User: What is the target, and where does the binder sit on it?

Advisor: It is a bacterial thioredoxin, a small redox protein. The site spans a helix, the loop after it and neighbouring strands.

User: The binder is an antibody Fv, and these are the sequences.

Target: MAENIVVLSDANFDNEVGQSDLPVLVDFWAPWCGPCLMVAPVVEKLAEEYKGKCKFGKLNVDENPVTAGRFGIRSIPTLILFKDGQIVDKVIGAVPKETIEEMIKKAL

Starting design: VH: QVQLQQSGAEVKKPGSSVKVSCKASGGFSIYASVSWVRQAPGQGLEWMGGILPFYGKANYAQKFQGRVTITADESTSTAYMELSSLRSEDTAVYYCAQEDDLGPGLEYWGKGTLVTVSS VL: SYVLTQPPSASGTPGQRVAISCSGSNSNGRGFVVHWYQQLPGAAPKLLIYSGDQRPSGVPDRFSGSNSGTSASLAISRLQSEDEADYYCAALDFGSRTDVFGGGTKVTVL

The predicted pose of the binder on its target:
């Protein structure tokens, strides 16, 4: 996992996402999810490209049921963009890099 | 606002099937699920299953696995629940309900469809 | 899969505070988040609280939710006669990809 991607949990979500000065893209995933593993390198690449402009986090839904339930995660991968603690955009599934980049730009 | 319009009441024989429809006026939300929840007379709410209409992905409660089929037609904004091998204990009001696009929880509810299974 | 346990009933007089618990029977040190539904007699359920503590537009502020670890609570302050209804907690169990409802709590206003 790239150093500029925060490992999110039920304990740190509000601090890392809710109190962030930057928009935060959150990747909801699980290790058994093949499509999640396909999205991971795309998110890592975007985390490098948007360093200083967007914060990136990953949340394992198996280990963090409170946060997964809080945002109604029914299918993975799900990518949610937060700004000022509010949801700006959401996509479900293994989407192309360009789709994720369009999401990020809505919050810049 | 989203309004969910369900098909009318049905009376069925044991062993038959029923298919209840639920039309979303104004269309389905892209990211929101549609759920089917039933309530037998004098009993609580029981989640049967749900679907993400634009993703075609249905999930079912274990109790109903193998007897229930949930589908959605995006072009008509209509979801369907079919329950087979009906028994008298399947007599209930069947609700469809939908989440809001960005918030969890079933915000929009149909008025319910009474299905009576009598021998 | 989760089993959500609620007391079958609760009661109060007008103006009092009533609280309804919701707990998971299979919690193994992990928490959960519930949504609360109100069902008035003869009506479809209505979303009352979502994501543990959020009120939809139009829900009075005397309804509040809390979610802590493996338990959750709905509180009705300044109880009114129109609050006499059945109340259900519900949660998403992502592991089984299913929703679960609690058994419901009948609130009586005395």
């Amino acid at each position: 996992m790239a150093e500029n991607i925060v490992v999110l949990s039920d304990a740190n979500f509000d601090n890392e996402v809710g109190q962030s000065d930057l928009p935060v893209l959150v990747d909801f995933w699980a290790p058994w999810c093949g499509p999640c593993l396909m999205v991971a390198p795309v998110v890592e690449k975007l985390a490098e490209e948007y360093k200083g402009k967007c914060k990136f986090g990953k949340l394992n839904v198996d280990e963090n049921p409170v946060t997964a339930g809080r945002f109604g995660i029914r299918s993975i991968p799900t990518l949610i963009l937060f700004k000022d603690g509010q949801i700006v955009d959401k996509v479900i599934g293994a989407v192309p890099k360009e789709t994720i980049e369009e999401m990020i730009k809505k919050a810049l | 606002q989203v309004q969910l319009q369900q098909s009318g009441a049905e009376v069925k024989k044991p062993g038959s099937s029923v298919k209840v429809s639920c039309k979303a006026s104004g269309g389905f939300s892209i990211y929101a699920s549609v759920s089917w929840v039933r309530q037998a007379p004098g009993q609580g709410l029981e989640w049967m299953g749900g679907i993400l209409p634009f993703y075609g992905k249905a999930n079912y409660a274990q109790k109903f696995q193998g007897r229930v089929t949930i589908t959605a037609d995006e072009s008509t904004s209509t979801a369907y629940m079919e329950l087979s091998s009906l028994r008298s204990e399947d007599t209930a009001v069947y609700y469809c309900a939908q989440e809001d696009d960005l918030g969890p929880g079933l915000e929009y509810w149909g008025k319910g469809t009474l299905v009576t299974v009598s021998s | 899969s989760y089993v959500l346990t609620q007391p079958p009933s609760a009661s109060g007089t007008p103006g009092q505070r009533v609280a309804i618990s919701c707990s998971g029977s299979n919690s193994n040190g992990r928490g959960f988040v519930v949504h609360w539904y109100q069902q008035l007699p003869g009506a479809a359920p209505k979303l009352l609280i979502y994501s543990g503590d959020q009120r939809p537009s139009g829900v009075p502020d005397r309804f509040s939710g809390s979610n802590s670890g493996t338990s959750a609570s709905l509180a009705i302050s300044r109880l009114q006669s129109e609050d006499e209804a059945d109340y259900y907690c519900a949660a998403l169990d992502f592991g089984s990809r299913t929703d679960v409802f609690g058994g419901g709590t009948k609130v009586t206003v005395l």

How do they meet?

Advisor: The structures and changes in binding described here are predictions, not measurements. Numbering runs sequentially along each chain, with no antibody scheme. The target's loop residue Arg74 forms salt bridges with heavy-chain Glu99 and light-chain Asp99. Light-chain Phe94 lies against that loop and the target's Trp32 and Val61, while heavy-chain Tyr31 rests on the target's strand from Lys90 to Ile92.

User: Does swapping heavy-chain Leu52 to His and Pro104 to Leu undermine what the starting design does well?

Advisor: Yes, it is predicted to undermine it. Leu104 keeps proline's contact with the target's Phe71, and His52 trades a faint touch on the target's Ser75 for one on Ile92. Despite a new backbone hydrogen bond elsewhere, heavy-chain Tyr31 loses the target's Val91 and Ile92. Either swap could be responsible, and the start remains the working design.

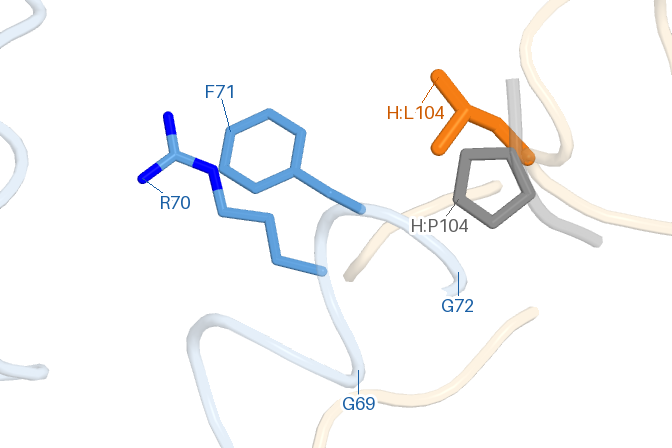
Heavy-chain Pro104 to Leu beside the target's Gly69 to Gly72, with the old side chain gray, the new one orange and target residues blue. Throughout, dashed lines are the polar contacts of just the one model drawn; some don't hold up in repeat predictions, and the text doesn't count them.

User: What is the expected binding outcome of heavy-chain Lys57 to Met?

Advisor: Probably unchanged binding. This CDR-H2 lysine has no steady contact, and methionine only grazes the target's Ser75, apparently too little to matter. Lysine stays.

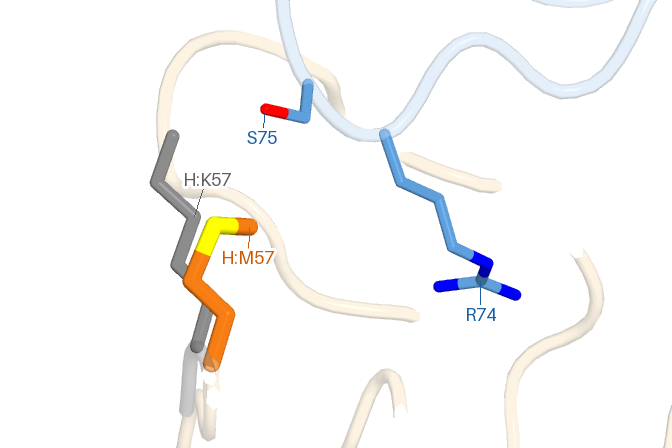
Heavy-chain Lys57 to Met, with the target's Arg74 and Ser75.

User: Is light-chain Asp99 to Ser expected to be affinity-enhancing or affinity-reducing?

Advisor: Expected to be strongly reducing. The CDR-L3 aspartate pairs with the target's Arg74, which a short, neutral serine cannot do by charge. The variant has no reliably predicted pose, suggesting that this salt bridge anchors the complex. Aspartate stays.

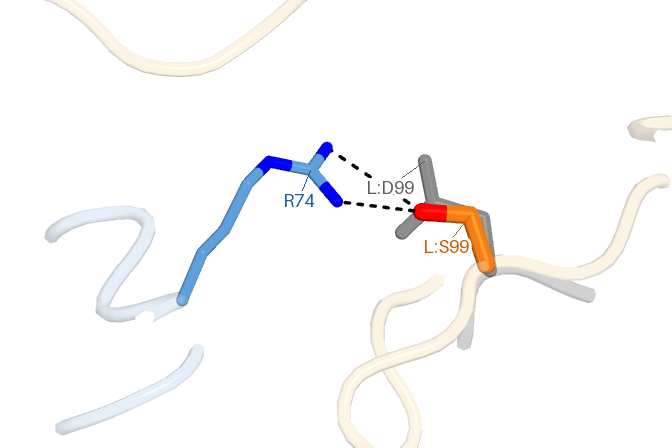
Light-chain Asp99 to Ser, with the target's Arg74.

User: Does heavy-chain Tyr55 to Asn undermine the working design's hold on the target?

Advisor: No, it is predicted to build on it. Tyrosine leans on the target's Ile92, whereas asparagine makes no lasting contact. Neighbouring heavy-chain Phe54 takes over Ile92, so the smaller residue may make room for a better hydrophobic partner in CDR-H2. This becomes the working design.

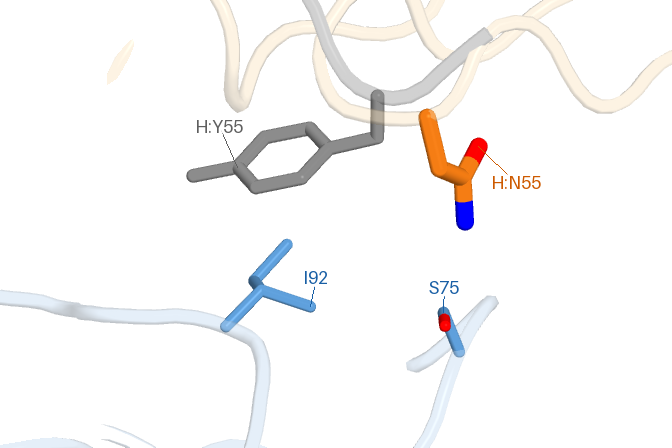
Heavy-chain Tyr55 to Asn, with the target's Ser75 and Ile92.

User: What binding outcome is expected from heavy-chain Leu52 to Asn with light-chain Phe94 to Ile?

Advisor: Probably much diminished binding. Phe94 in CDR-L3 sits against the target's Val61 and Ile73, but isoleucine meets Pro65 and Ala68 on the helix instead. Asn52 only brushes the target, and heavy-chain Phe54 loses the target's Ile92. A branched side chain may fit poorly where a flat ring lay, though the swaps cannot be separated. Neither is kept.

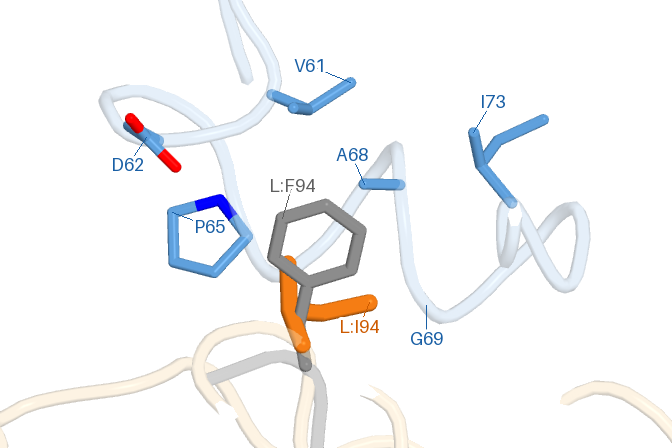
Light-chain Phe94 to Ile, with target residues including Val61, Pro65, Ala68 and Ile73.

User: Should light-chain Arg30 to Asp enhance or reduce affinity?

Advisor: It is expected to enhance it. Arginine in CDR-L1 rests on the target's Pro65, which aspartate hardly reaches, while light-chain Leu92 gains contact with the target's Gly69. The nearby target residues Asp62 and Glu63 are acidic, so local charge attraction is an unlikely reason. Perhaps the light chain settles differently. Asp30 joins the working design.

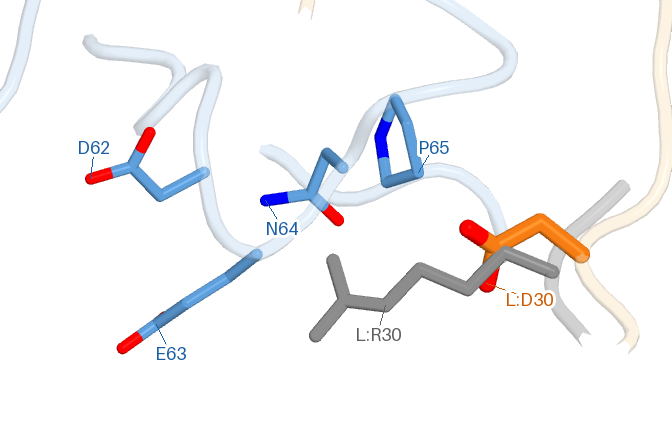
Light-chain Arg30 to Asp, with the target's Asp62 to Pro65.

User: Does heavy-chain Lys57 to Thr with light-chain Val34 to Ala undermine what already works?

Advisor: No, the prediction is that it builds on it. Neither position contacts the target steadily, before or after, so the effect looks indirect. Heavy-chain Ser33 gains a hydrogen bond to the target's Arg74, heavy-chain Leu52 shifts from the target's Ile92 to Arg74, and light-chain His35 hydrogen-bonds to the target's Gly69 backbone. Light-chain Phe94 gives up the target's Ala68. Neither swap can take sole credit, and both enter the working design.

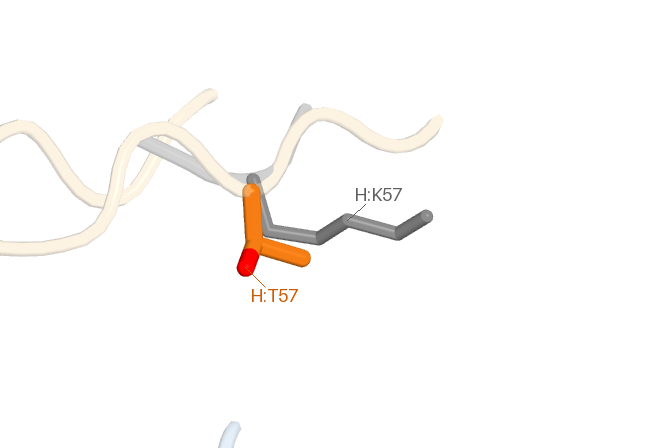
Heavy-chain Lys57 to Thr, with no target residue close enough to draw.

User: What is the expected outcome of heavy-chain Asp101 to Ser?

Advisor: Probably unchanged binding. Both residues hydrogen-bond to the target's Lys90 through the CDR-H3 backbone, which likely explains why the side chain matters little. Aspartate stays.

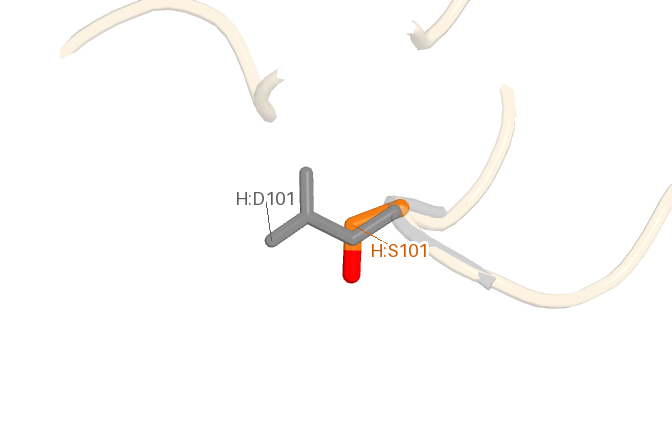
Heavy-chain Asp101 to Ser, with no target residue near enough to show.

User: Is light-chain Asp99 to Asn expected to raise or lower affinity?

Advisor: Expected to lower it sharply. Asparagine has nearly aspartate's shape but no charge to pair with the target's Arg74, and no trustworthy pose emerges. That points to charge as the requirement, and the swap is dropped.

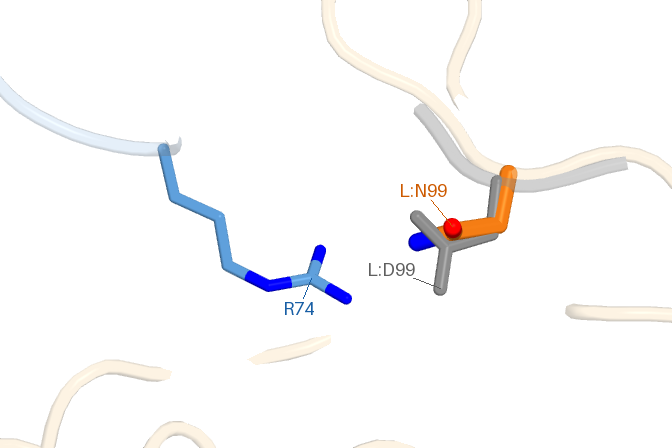
Light-chain Asp99 to Asn, laid onto the earlier design's pose, with the target's Arg74.

User: Does light-chain Asp99 to Glu undermine the working design?

Advisor: No, it is predicted to keep pace. Glutamate preserves the salt bridge to the target's Arg74, so the extra length seems tolerable. Heavy-chain Leu102 gains the target's Val88, while heavy-chain Leu52 loses Arg74 and light-chain Leu92 loses Gly69. The working design keeps aspartate.

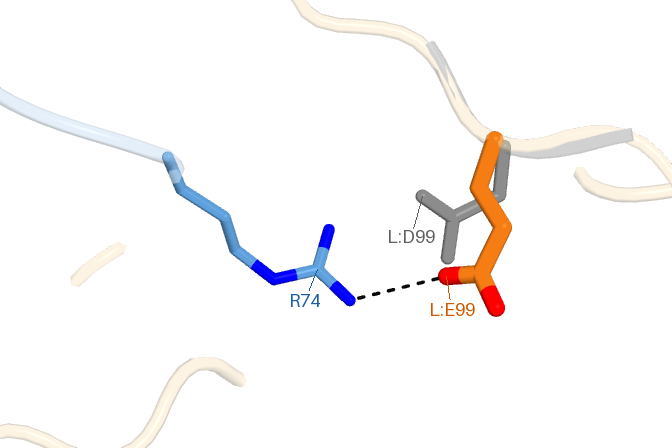
Light-chain Asp99 to Glu, with the target's Arg74.

User: What is the expected binding outcome of light-chain Val33 to Ile?

Advisor: Probably about the same binding. Valine in CDR-L1 lies against the target's Arg70, and the larger isoleucine also reaches Val66. The extra contact with the helix brings no clear benefit, so valine stays.

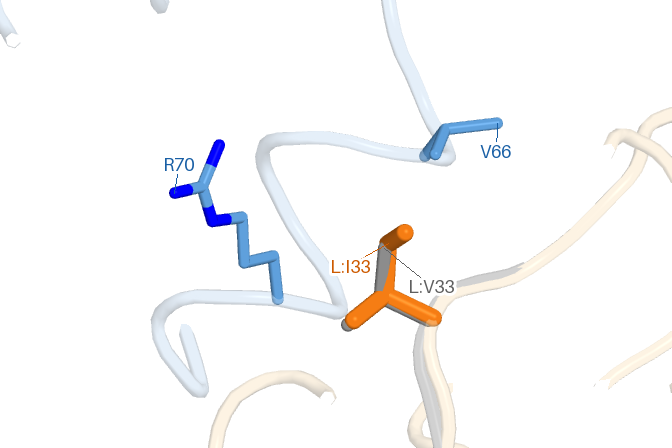
Light-chain Val33 to Ile, with the target's Val66 and Arg70.

User: Is light-chain Asp30 to Leu expected to be enhancing or reducing?

Advisor: Expected to be reducing. In this comparison both residues rest on the target's Pro65, and light-chain Leu92 even gains the target's Ile73, so the contacts do not explain the decline. Aspartate, preferred over both arginine and leucine, stays.

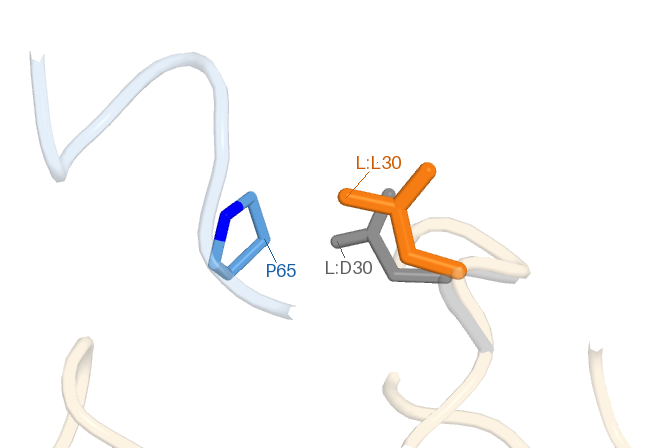
Light-chain Asp30 to Leu, with the target's Pro65.

User: Does heavy-chain Glu99 to Val with light-chain Phe32 to Ile undermine the working design?

Advisor: Yes, it is predicted to. Valine gives up the CDR-H3 salt bridge and scarcely reaches the target's Arg74, while heavy-chain Ser33 and Leu52 also stop nestling against that arginine. Light-chain position 32 only skims the target's Val66 either way. The lost charge is the likelier cause, though it is not isolated. Both swaps are dropped.

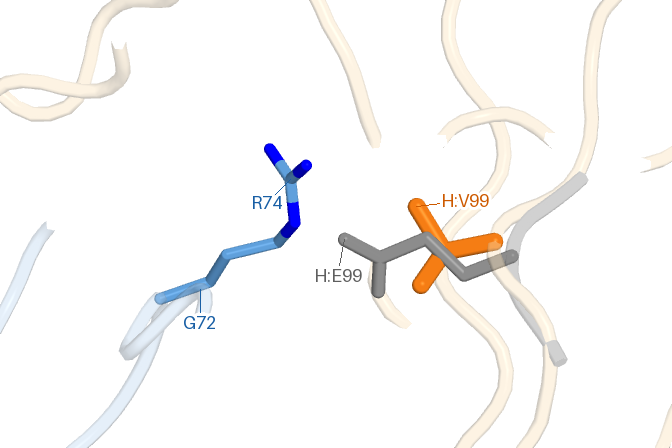
Heavy-chain Glu99 to Val, with the target's Gly72 and Arg74.

User: What outcome is expected from light-chain Asp30 to Gly with light-chain Phe94 to Pro?

Advisor: Probably diminished binding. Phe94 covers the target's Trp32, Val61 and Ile73 through Ile76, whereas proline meets only Pro65. Gly30 loses its hold on that same Pro65, and light-chain His35 loses its hydrogen bond. Uncovering the largely hydrophobic patch plausibly hurts, but either swap may contribute. Neither is kept.

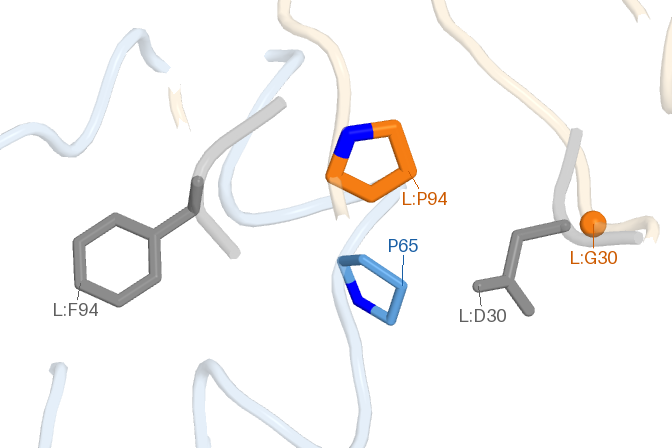
Light-chain Phe94 to Pro and Asp30 to Gly, with the old binder laid onto the new pose beside the target's Pro65.

User: Is light-chain Leu92 to Ser with light-chain Phe94 to Met expected to enhance or reduce affinity?

Advisor: Expected to reduce it. Serine keeps the target's Gly69 but loses leucine's reach to Gly72 and Arg74. Methionine holds the target's Ile73 and Arg74 and adds Ala68, yet leaves Trp32, Val61, Ser75 and Ile76. The light-chain His35 hydrogen bond also goes. Together the swaps seem to cover the loop less well, and the working design stands.

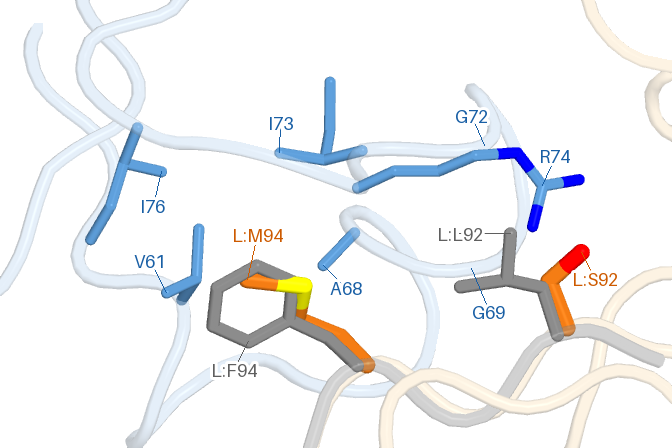
Light-chain Phe94 to Met and Leu92 to Ser, with target residues including Val61, Gly69, Ile73 and Arg74.

User: Does light-chain Asp99 to His undermine the working design?

Advisor: Yes, severely, by prediction. Histidine is bulkier and offers the target's Arg74 no negative charge. As with serine and asparagine, the model finds no dependable pose, and aspartate stays.

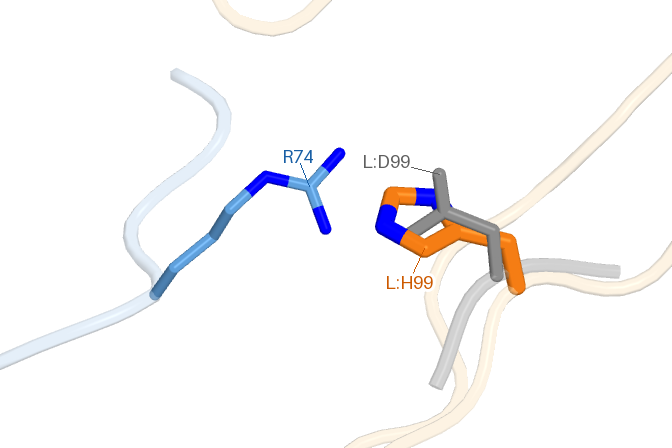
Light-chain Asp99 to His, laid onto the earlier design's pose, with the target's Arg74.

User: Which design comes out best overall?

Advisor: The one carrying heavy-chain Tyr55 to Asn and Lys57 to Thr, plus light-chain Arg30 to Asp and Val34 to Ala. It is predicted to bind far better than the start, with a confidently modelled interface.

Final design: VH: QVQLQQSGAEVKKPGSSVKVSCKASGGFSIYASVSWVRQAPGQGLEWMGGILPFNGTANYAQKFQGRVTITADESTSTAYMELSSLRSEDTAVYYCAQEDDLGPGLEYWGKGTLVTVSS VL: SYVLTQPPSASGTPGQRVAISCSGSNSNGDGFVAHWYQQLPGAAPKLLIYSGDQRPSGVPDRFSGSNSGTSASLAISRLQSEDEADYYCAALDFGSRTDVFGGGTKVTVL

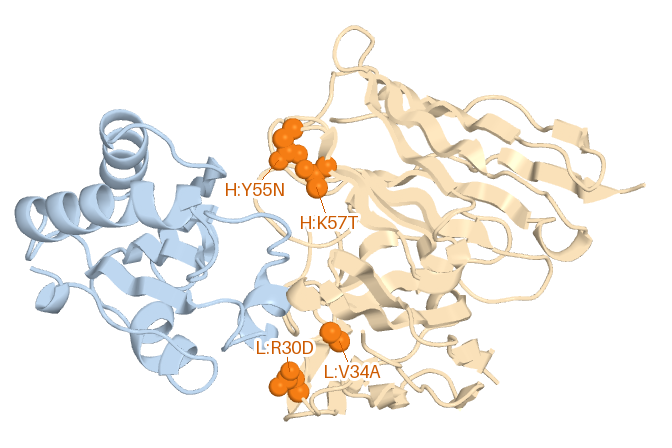
The final complex, with the target pale blue, the binder pale orange and side chains that differ from the start as orange spheres.

User: What does this target want from a binder?

Advisor: Above all, the predictions favor negative charge beside the target's Arg74. Light-chain position 99 needs Asp or Glu, and heavy-chain Glu99 supplies another salt bridge.

They also favor broad hydrophobic cover of the target's loop from light-chain Phe94 and Leu92. Every design replacing Phe94 fares worse, although each carries another swap too. Heavy-chain Tyr31 and Phe54 provide aromatic rings against the target's Ile92, heavy-chain Pro104 meets Phe71, and light-chain His35 and Ser51 hydrogen-bond to the helix backbone.

At the margins, the predictions prefer Asn to Tyr at heavy-chain 55, Asp at light-chain 30, and heavy-chain Thr57 paired with light-chain Ala34, apparently through indirect effects. They argue against removing the acids around the target's Arg74, giving up the light-chain Phe94 ring, or assuming that an added hydrophobic contact will improve predicted binding.